User: The target is transcription elongation factor Spt5 from Euryarchaeota: MGIYAVKTTASQETTVADMLADRDNPGVLSALVPSDVTAYVLVEAEDENAVDRAIDRIPHAHSMVEGQTSMQEVEHFLTPKPSVSGVNEGDVVEIISGPFKGEKARIKRIDESSEEVTVELHESTVPIPVTVRGDHIRVLDSEER

The starting design is a 79-residue minibinder: DYYYYLTLNLGGQKITLKTKDKSLIMKLFRLSFGMNPANLESEKGKEAKKFLKENYEKILSFLSEKDKKIFKDFIKKIN

The predicted pose of the binder on its target:
Amino acid sequence: MGIYAVKTTASQETTVADMLADRDNPGVLSALVPSDVTAYVLVEAEDENAVDRAIDRIPHAHSMVEGQTSMQEVEHFLTPKPSVSGVNEGDVVEIISGPFKGEKARIKRIDESSEEVTVELHESTVPIPVTVRGDHIRVLDSEER
Amino acid sequence: DYYYYLTLNLGGQKITLKTKDKSLIMKLFRLSFGMNPANLESEKGKEAKKFLKENYEKILSFLSEKDKKIFKDFIKKIN
Repeated sequence: MGIYAVKTTASQETTVADMLADRDNPGVLSALVPSDVTAYVLVEAEDENAVDRAIDRIPHAHSMVEGQTSMQEVEHFLTPKPSVSGVNEGDVVEIISGPFKGEKARIKRIDESSEEVTVELHESTVPIPVTVRGDHIRVLDSEER
Repeated sequence: DYYYYLTLNLGGQKITLKTKDKSLIMKLFRLSFGMNPANLESEKGKEAKKFLKENYEKILSFLSEKDKKIFKDFIKKIN
């Protein structure tokens, strides 16, 4: 039992996913497509041969990426994760998405379980903590500070 | 908006979930082997049954009316 990546025609990812995880392919157990991934479907299947047989029958499924993929690689590949592993308390960041886009702030707290950071906006004369997602910030160079 | 599209093969019938809930989707994807009727008594099958029952209402909230019926019938069968 393993996880495999199947290359598809662009914009056909969900169509292929529906055809892969079907009763005609009993060795294919599920198919996953994140909204921002183009031309690939992730498949959990009994073995590589089950995926190969299913691909042969599906017009927009082109090839299987050789080798199994670990769940950790899948999670990293599929999700544009907020990157909290590259930030530290006291870092100066720019908010790049959301209602505070364009504001500079300092990181006060990092919550890795929720992938959020609490920041204090530089434009405030009173420290106002704002909690934002890690993928809504960019750490600034020392020269940008 | 960002979302996950997951199709699960529930022993010959399929359900489709589309949701922003990453943890739910990844868990369902990881447990799909245990949702196969041939594997329900395995360790993965026992984990899958527990997860589906514990998250029953949440999963239902992301399904179409057609797929809700399929899911409810599946849960009834695996009891």

Where do they meet?

Reply: The binder's first strand pairs with the target's backbone along L29 to S35. Its first helix covers target L32 and reaches the helix bearing M71 and V74. All structures and binding changes here are computed, with no measurement to confirm them.

User: Is the binder variant Y4F+K22N+F29L worse at binding than the start?

Reply: No, it is predicted to be about equivalent, so the start stays. Binder F29 nestles among target residues including I3, L32, L42 and V74, a pocket the smaller leucine only grazes. Binder F4 and N22 both gain contact with target L78, which may compensate.

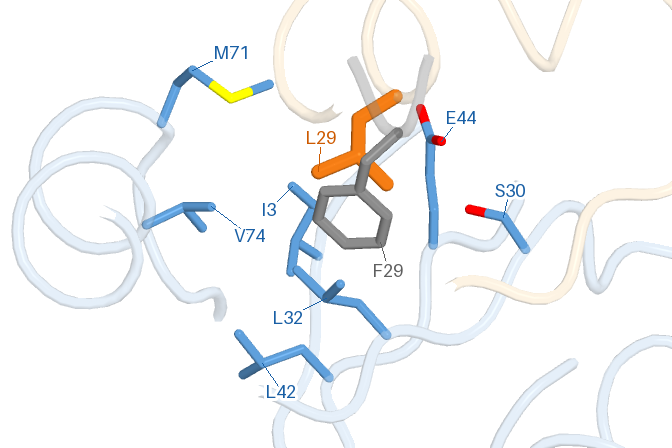
F29L near target I3, L32, L42 and V74, with the old side chain gray, the new one orange and target residues blue. These views use one predicted model apiece and draw its polar contacts as dashes; only those that persist from model to model count as bonds in the text.

User: Following K14R+F29H, how does binding compare?

Reply: It is predicted to be worse than the start. Binder R14 keeps the salt bridge to target D22. Binder H29 hydrogen-bonds to target S30 but gives up most of phenylalanine's packing, the likelier cause, though neither edit is isolated.

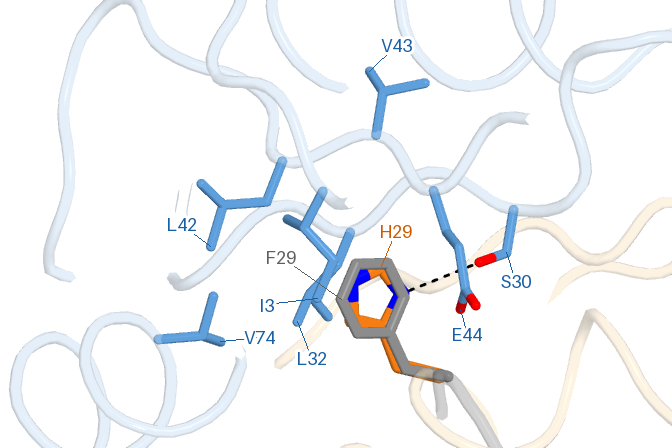
F29H among target S30, L32, L42 and V74.

User: Suppose I25V+F29Y were present. Would this be a poorer binder?

Reply: Yes, a far poorer one in the prediction. Binder I25 and F29 both rest on target L32 in the start, but the variant cannot be placed reliably, so there are no new contacts to explain the loss.

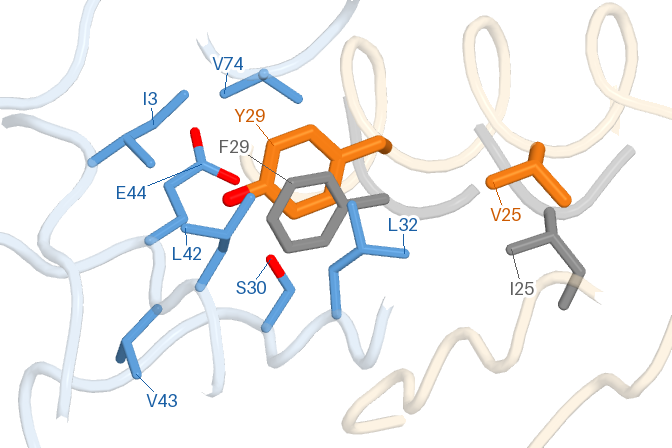
I25V+F29Y with target I3, L32, L42 and V74.

User: Could Y4S+L8N+R30Y cost the binder some grip?

Reply: Yes, the predicted grip loosens greatly. Beforehand, binder Y4 meets target P34, binder R30 meets target M71, and binder L8 skims the target strand. The variant's binding geometry is uncertain, and no single edit can be blamed.

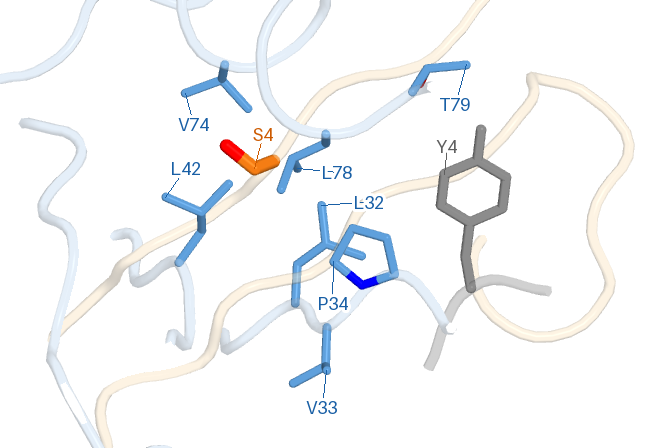
Y4S, laid onto the earlier design's pose, near target P34 and L78.

User: Pick the word for binding with I25L: stronger or weaker?

Reply: Weaker, by a large computed margin. Isoleucine touches target L32, while the leucine variant yields no dependable complex. Both are hydrophobic and equal in size, which suggests that shape matters here.

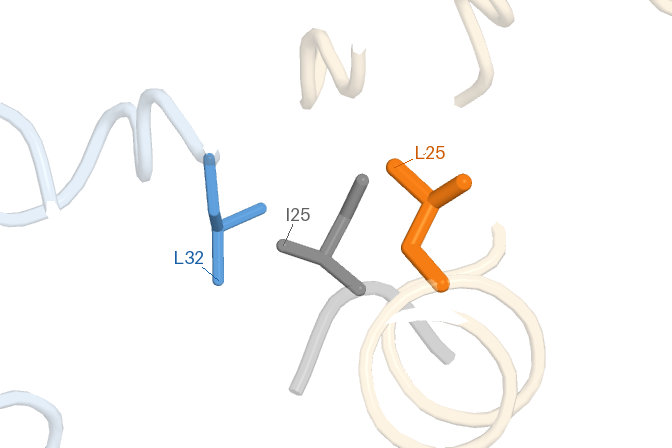
I25L beside target L32.

User: Is T7V worse at binding than the best design so far?

Reply: No, it is predicted to be better, and it is carried forward. Threonine's hydrogen bond to target D18 goes, but valine lies against target A17, D18 and A21 and keeps the backbone pairing with A31. A small nonpolar side chain probably suits this alanine-lined helix face.

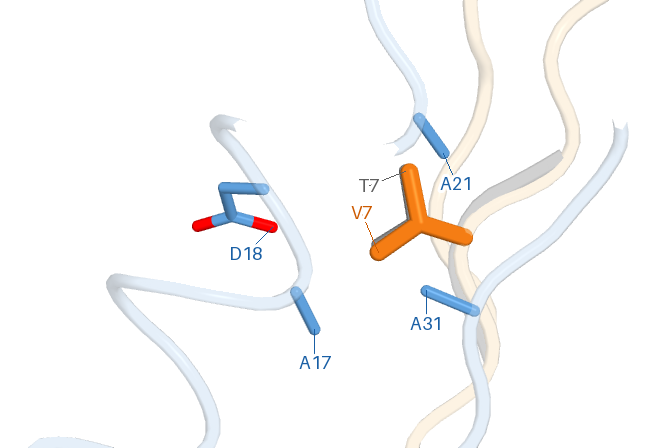
T7V with target A17, D18, A21 and A31.

User: Following F33K, how does the binder compare with that T7V design?

Reply: Its modelled binding is far worse. Phenylalanine covers target M1 and L29, whereas lysine reaches only M1, so a charged chain seems a poor substitute on this hydrophobic patch. Binder Y2 also loses its hydrogen bond to target D36.

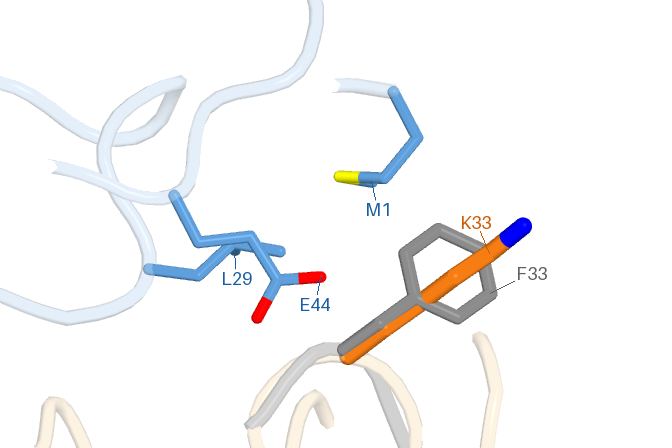
F33K near target M1, L29 and E44.

User: Suppose V7I were present. Would binding be poorer?

Reply: Yes, it is expected to be much poorer. Isoleucine touches the same target residues as valine, but binder Y5 loses its hydrogen bond and packing with target D18, and binder N9 leaves target A21. The extra carbon may crowd these neighbours.

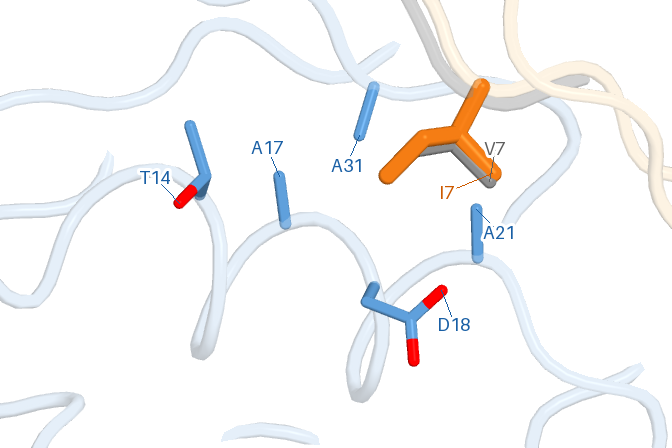
V7I with target T14, A17, D18 and A21.

User: Could Y3M+Y4A+R30Y cost some grip?

Reply: No, the predicted grip tightens, making this the best design so far. Binder M3 keeps the backbone bonds to target S35 and picks up L78. Binder A4 largely gives up tyrosine's contacts with target P34 and L78, while binder Y30 rests on target M71 as arginine did. All three edits stay, with none individually credited.

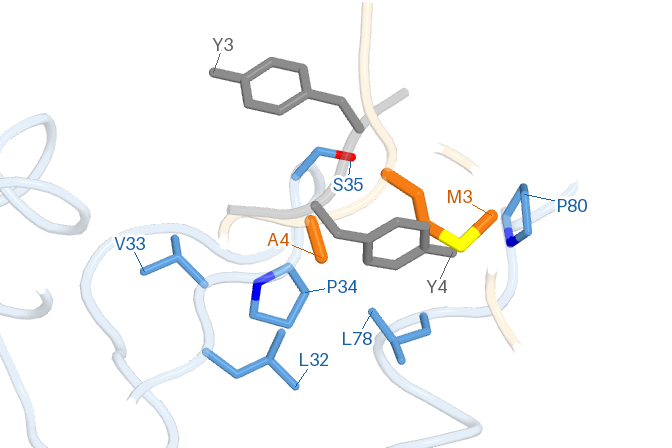
Y3M+Y4A near target P34, S35 and L78.

User: Stronger or weaker with L8K+I25V?

Reply: Much weaker, as computed. Binder L8 only brushes target L29 and S30, and binder I25 leans on target L32. With no trustworthy placement for the variant, this round cannot show what replaces those contacts or which edit matters.

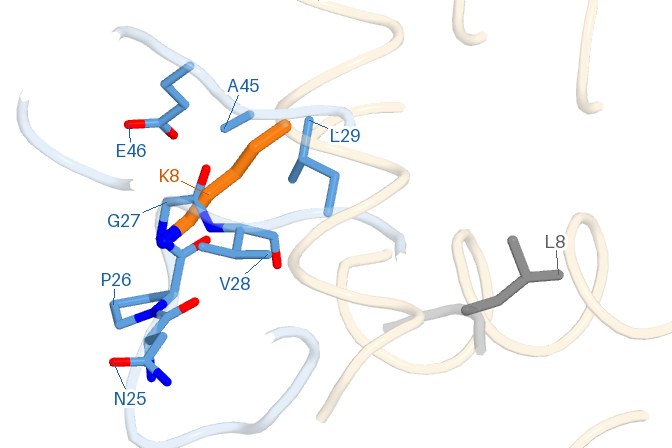
L8K, laid onto the earlier design's pose, near target V28, L29 and E46.

User: Does D1S+M3L bind worse than the best design so far?

Reply: No, it is predicted to bind better, and both edits are kept. Binder position 3 shifts its packing from target L78 to P80 while holding the backbone bonds to S35, and binder A4 settles against target L32. Neither residue at binder position 1 makes a lasting contact, but that edit could still contribute.

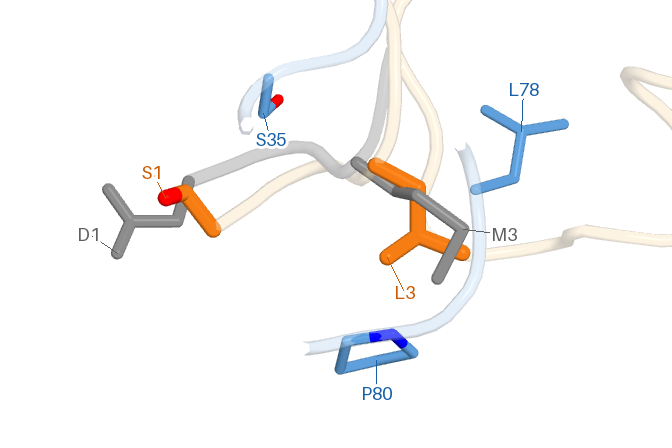
D1S+M3L with target S35, L78 and P80.

User: Following L8M, how does binding compare?

Reply: The prediction is far worse. Neither side chain makes much contact, but neighbouring binder N9 loses its hydrogen bonds to the backbone of target D22 and V28, and its packing against L29. Leucine may help hold this end of the strand in position.

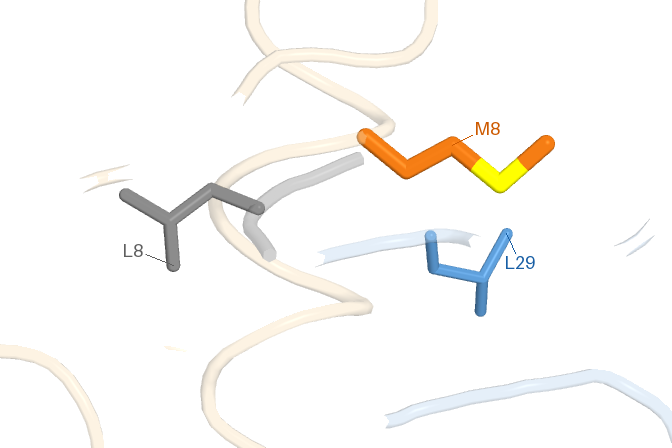
L8M beside target L29, with the old binder laid onto the new pose.

User: Suppose the binder carried M26E. Would it be poorer?

Reply: Yes, predicted binding falls. Methionine spans target M71, E75 and L78. Glutamate loses the M71 contact and puts a negative charge near target E75, which probably repels it.

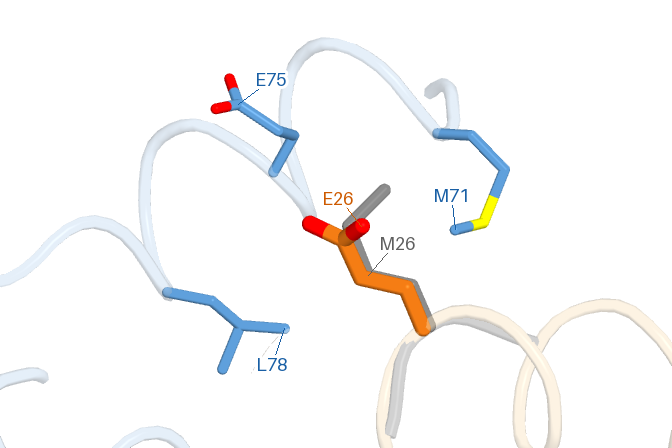
M26E with target M71, E75 and L78.

User: Could A4V cost the binder some grip?

Reply: Yes, the modelled grip loosens sharply. Valine keeps alanine's contact with target L32 and adds L78, but binder Y2 and L3 lose their backbone hydrogen bonds with target S35. Branching close to the backbone may disturb the strand pairing.

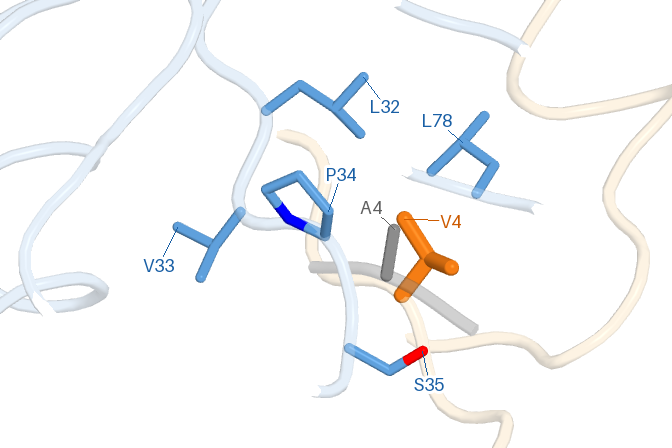
A4V near target L32, S35 and L78.

User: Which word fits I25D, stronger or weaker?

Reply: Weaker, according to the prediction. Isoleucine now lies against target L32 and L78, while aspartate hardly reaches L78. That lost fit is a plausible cause, though the contacts don't explain why leucine's earlier penalty is larger.

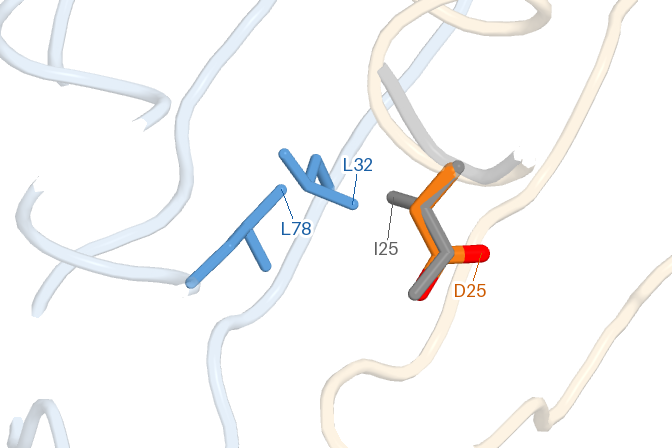
I25D with target L32 and L78.

User: Is V7I+Y30E worse at binding than the best design so far?

Reply: Yes, it is computed to be far worse. Binder E30 still touches target M71. Binder I7 adds contact with target D18 while binder Y5 loses its packing there, echoing V7I alone, and binder N9 loses its bond to target D22. Y30E may share the blame.

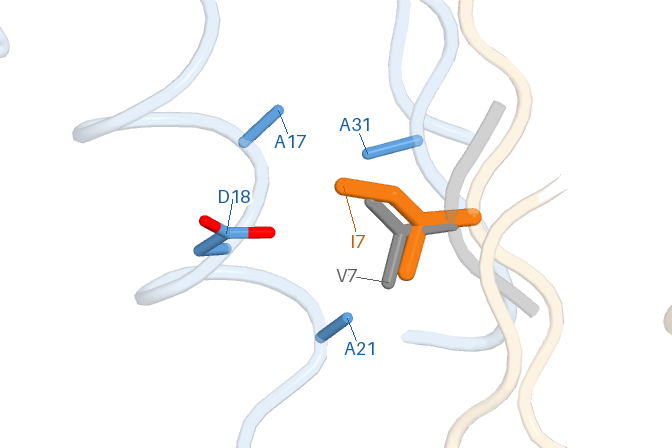
V7I beside target A17, D18, A21 and A31.

User: Which design is best overall?

Reply: The one carrying D1S+Y3L+Y4A+T7V+R30Y, which is predicted to bind far better than the start, with a confidently modelled interface: SYLAYLVLNLGGQKITLKTKDKSLIMKLFYLSFGMNPANLESEKGKEAKKFLKENYEKILSFLSEKDKKIFKDFIKKIN

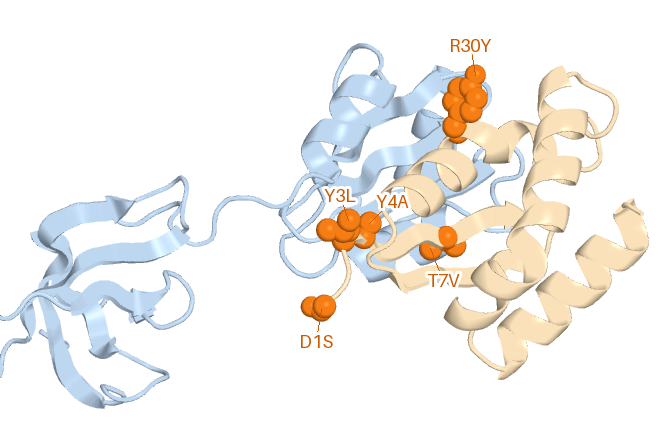
The whole final complex, target pale blue and binder pale orange, with side chains that differ from the start as orange spheres.

User: What does this target want from a binder?

Reply: The predictions favor an undisturbed strand pairing, with binder L3, Y5, V7 and N9 bonded to the backbone of target S35, V33, A31 and L29, respectively. Valine at binder position 7 is the one gain isolated on its own. Leucine at 3, alanine at 4 and tyrosine at 30 come from combined edits, so their separate worth is less certain. Binder Y5 and K14 supply polar partners for target D18 and D22.

On the binder's helix, the predictions favor hydrophobic side chains: I25 against target L32 and L78, M26 against target M71 and L78, F29 in the pocket around target L42, and F33 over target M1 and L29. They argue against the charged replacements I25D, M26E and F33K. They also disfavor the mild-looking A4V, V7I, L8M and I25L, so keeping a side chain hydrophobic is not enough: its shape must also leave the neighbouring contacts intact.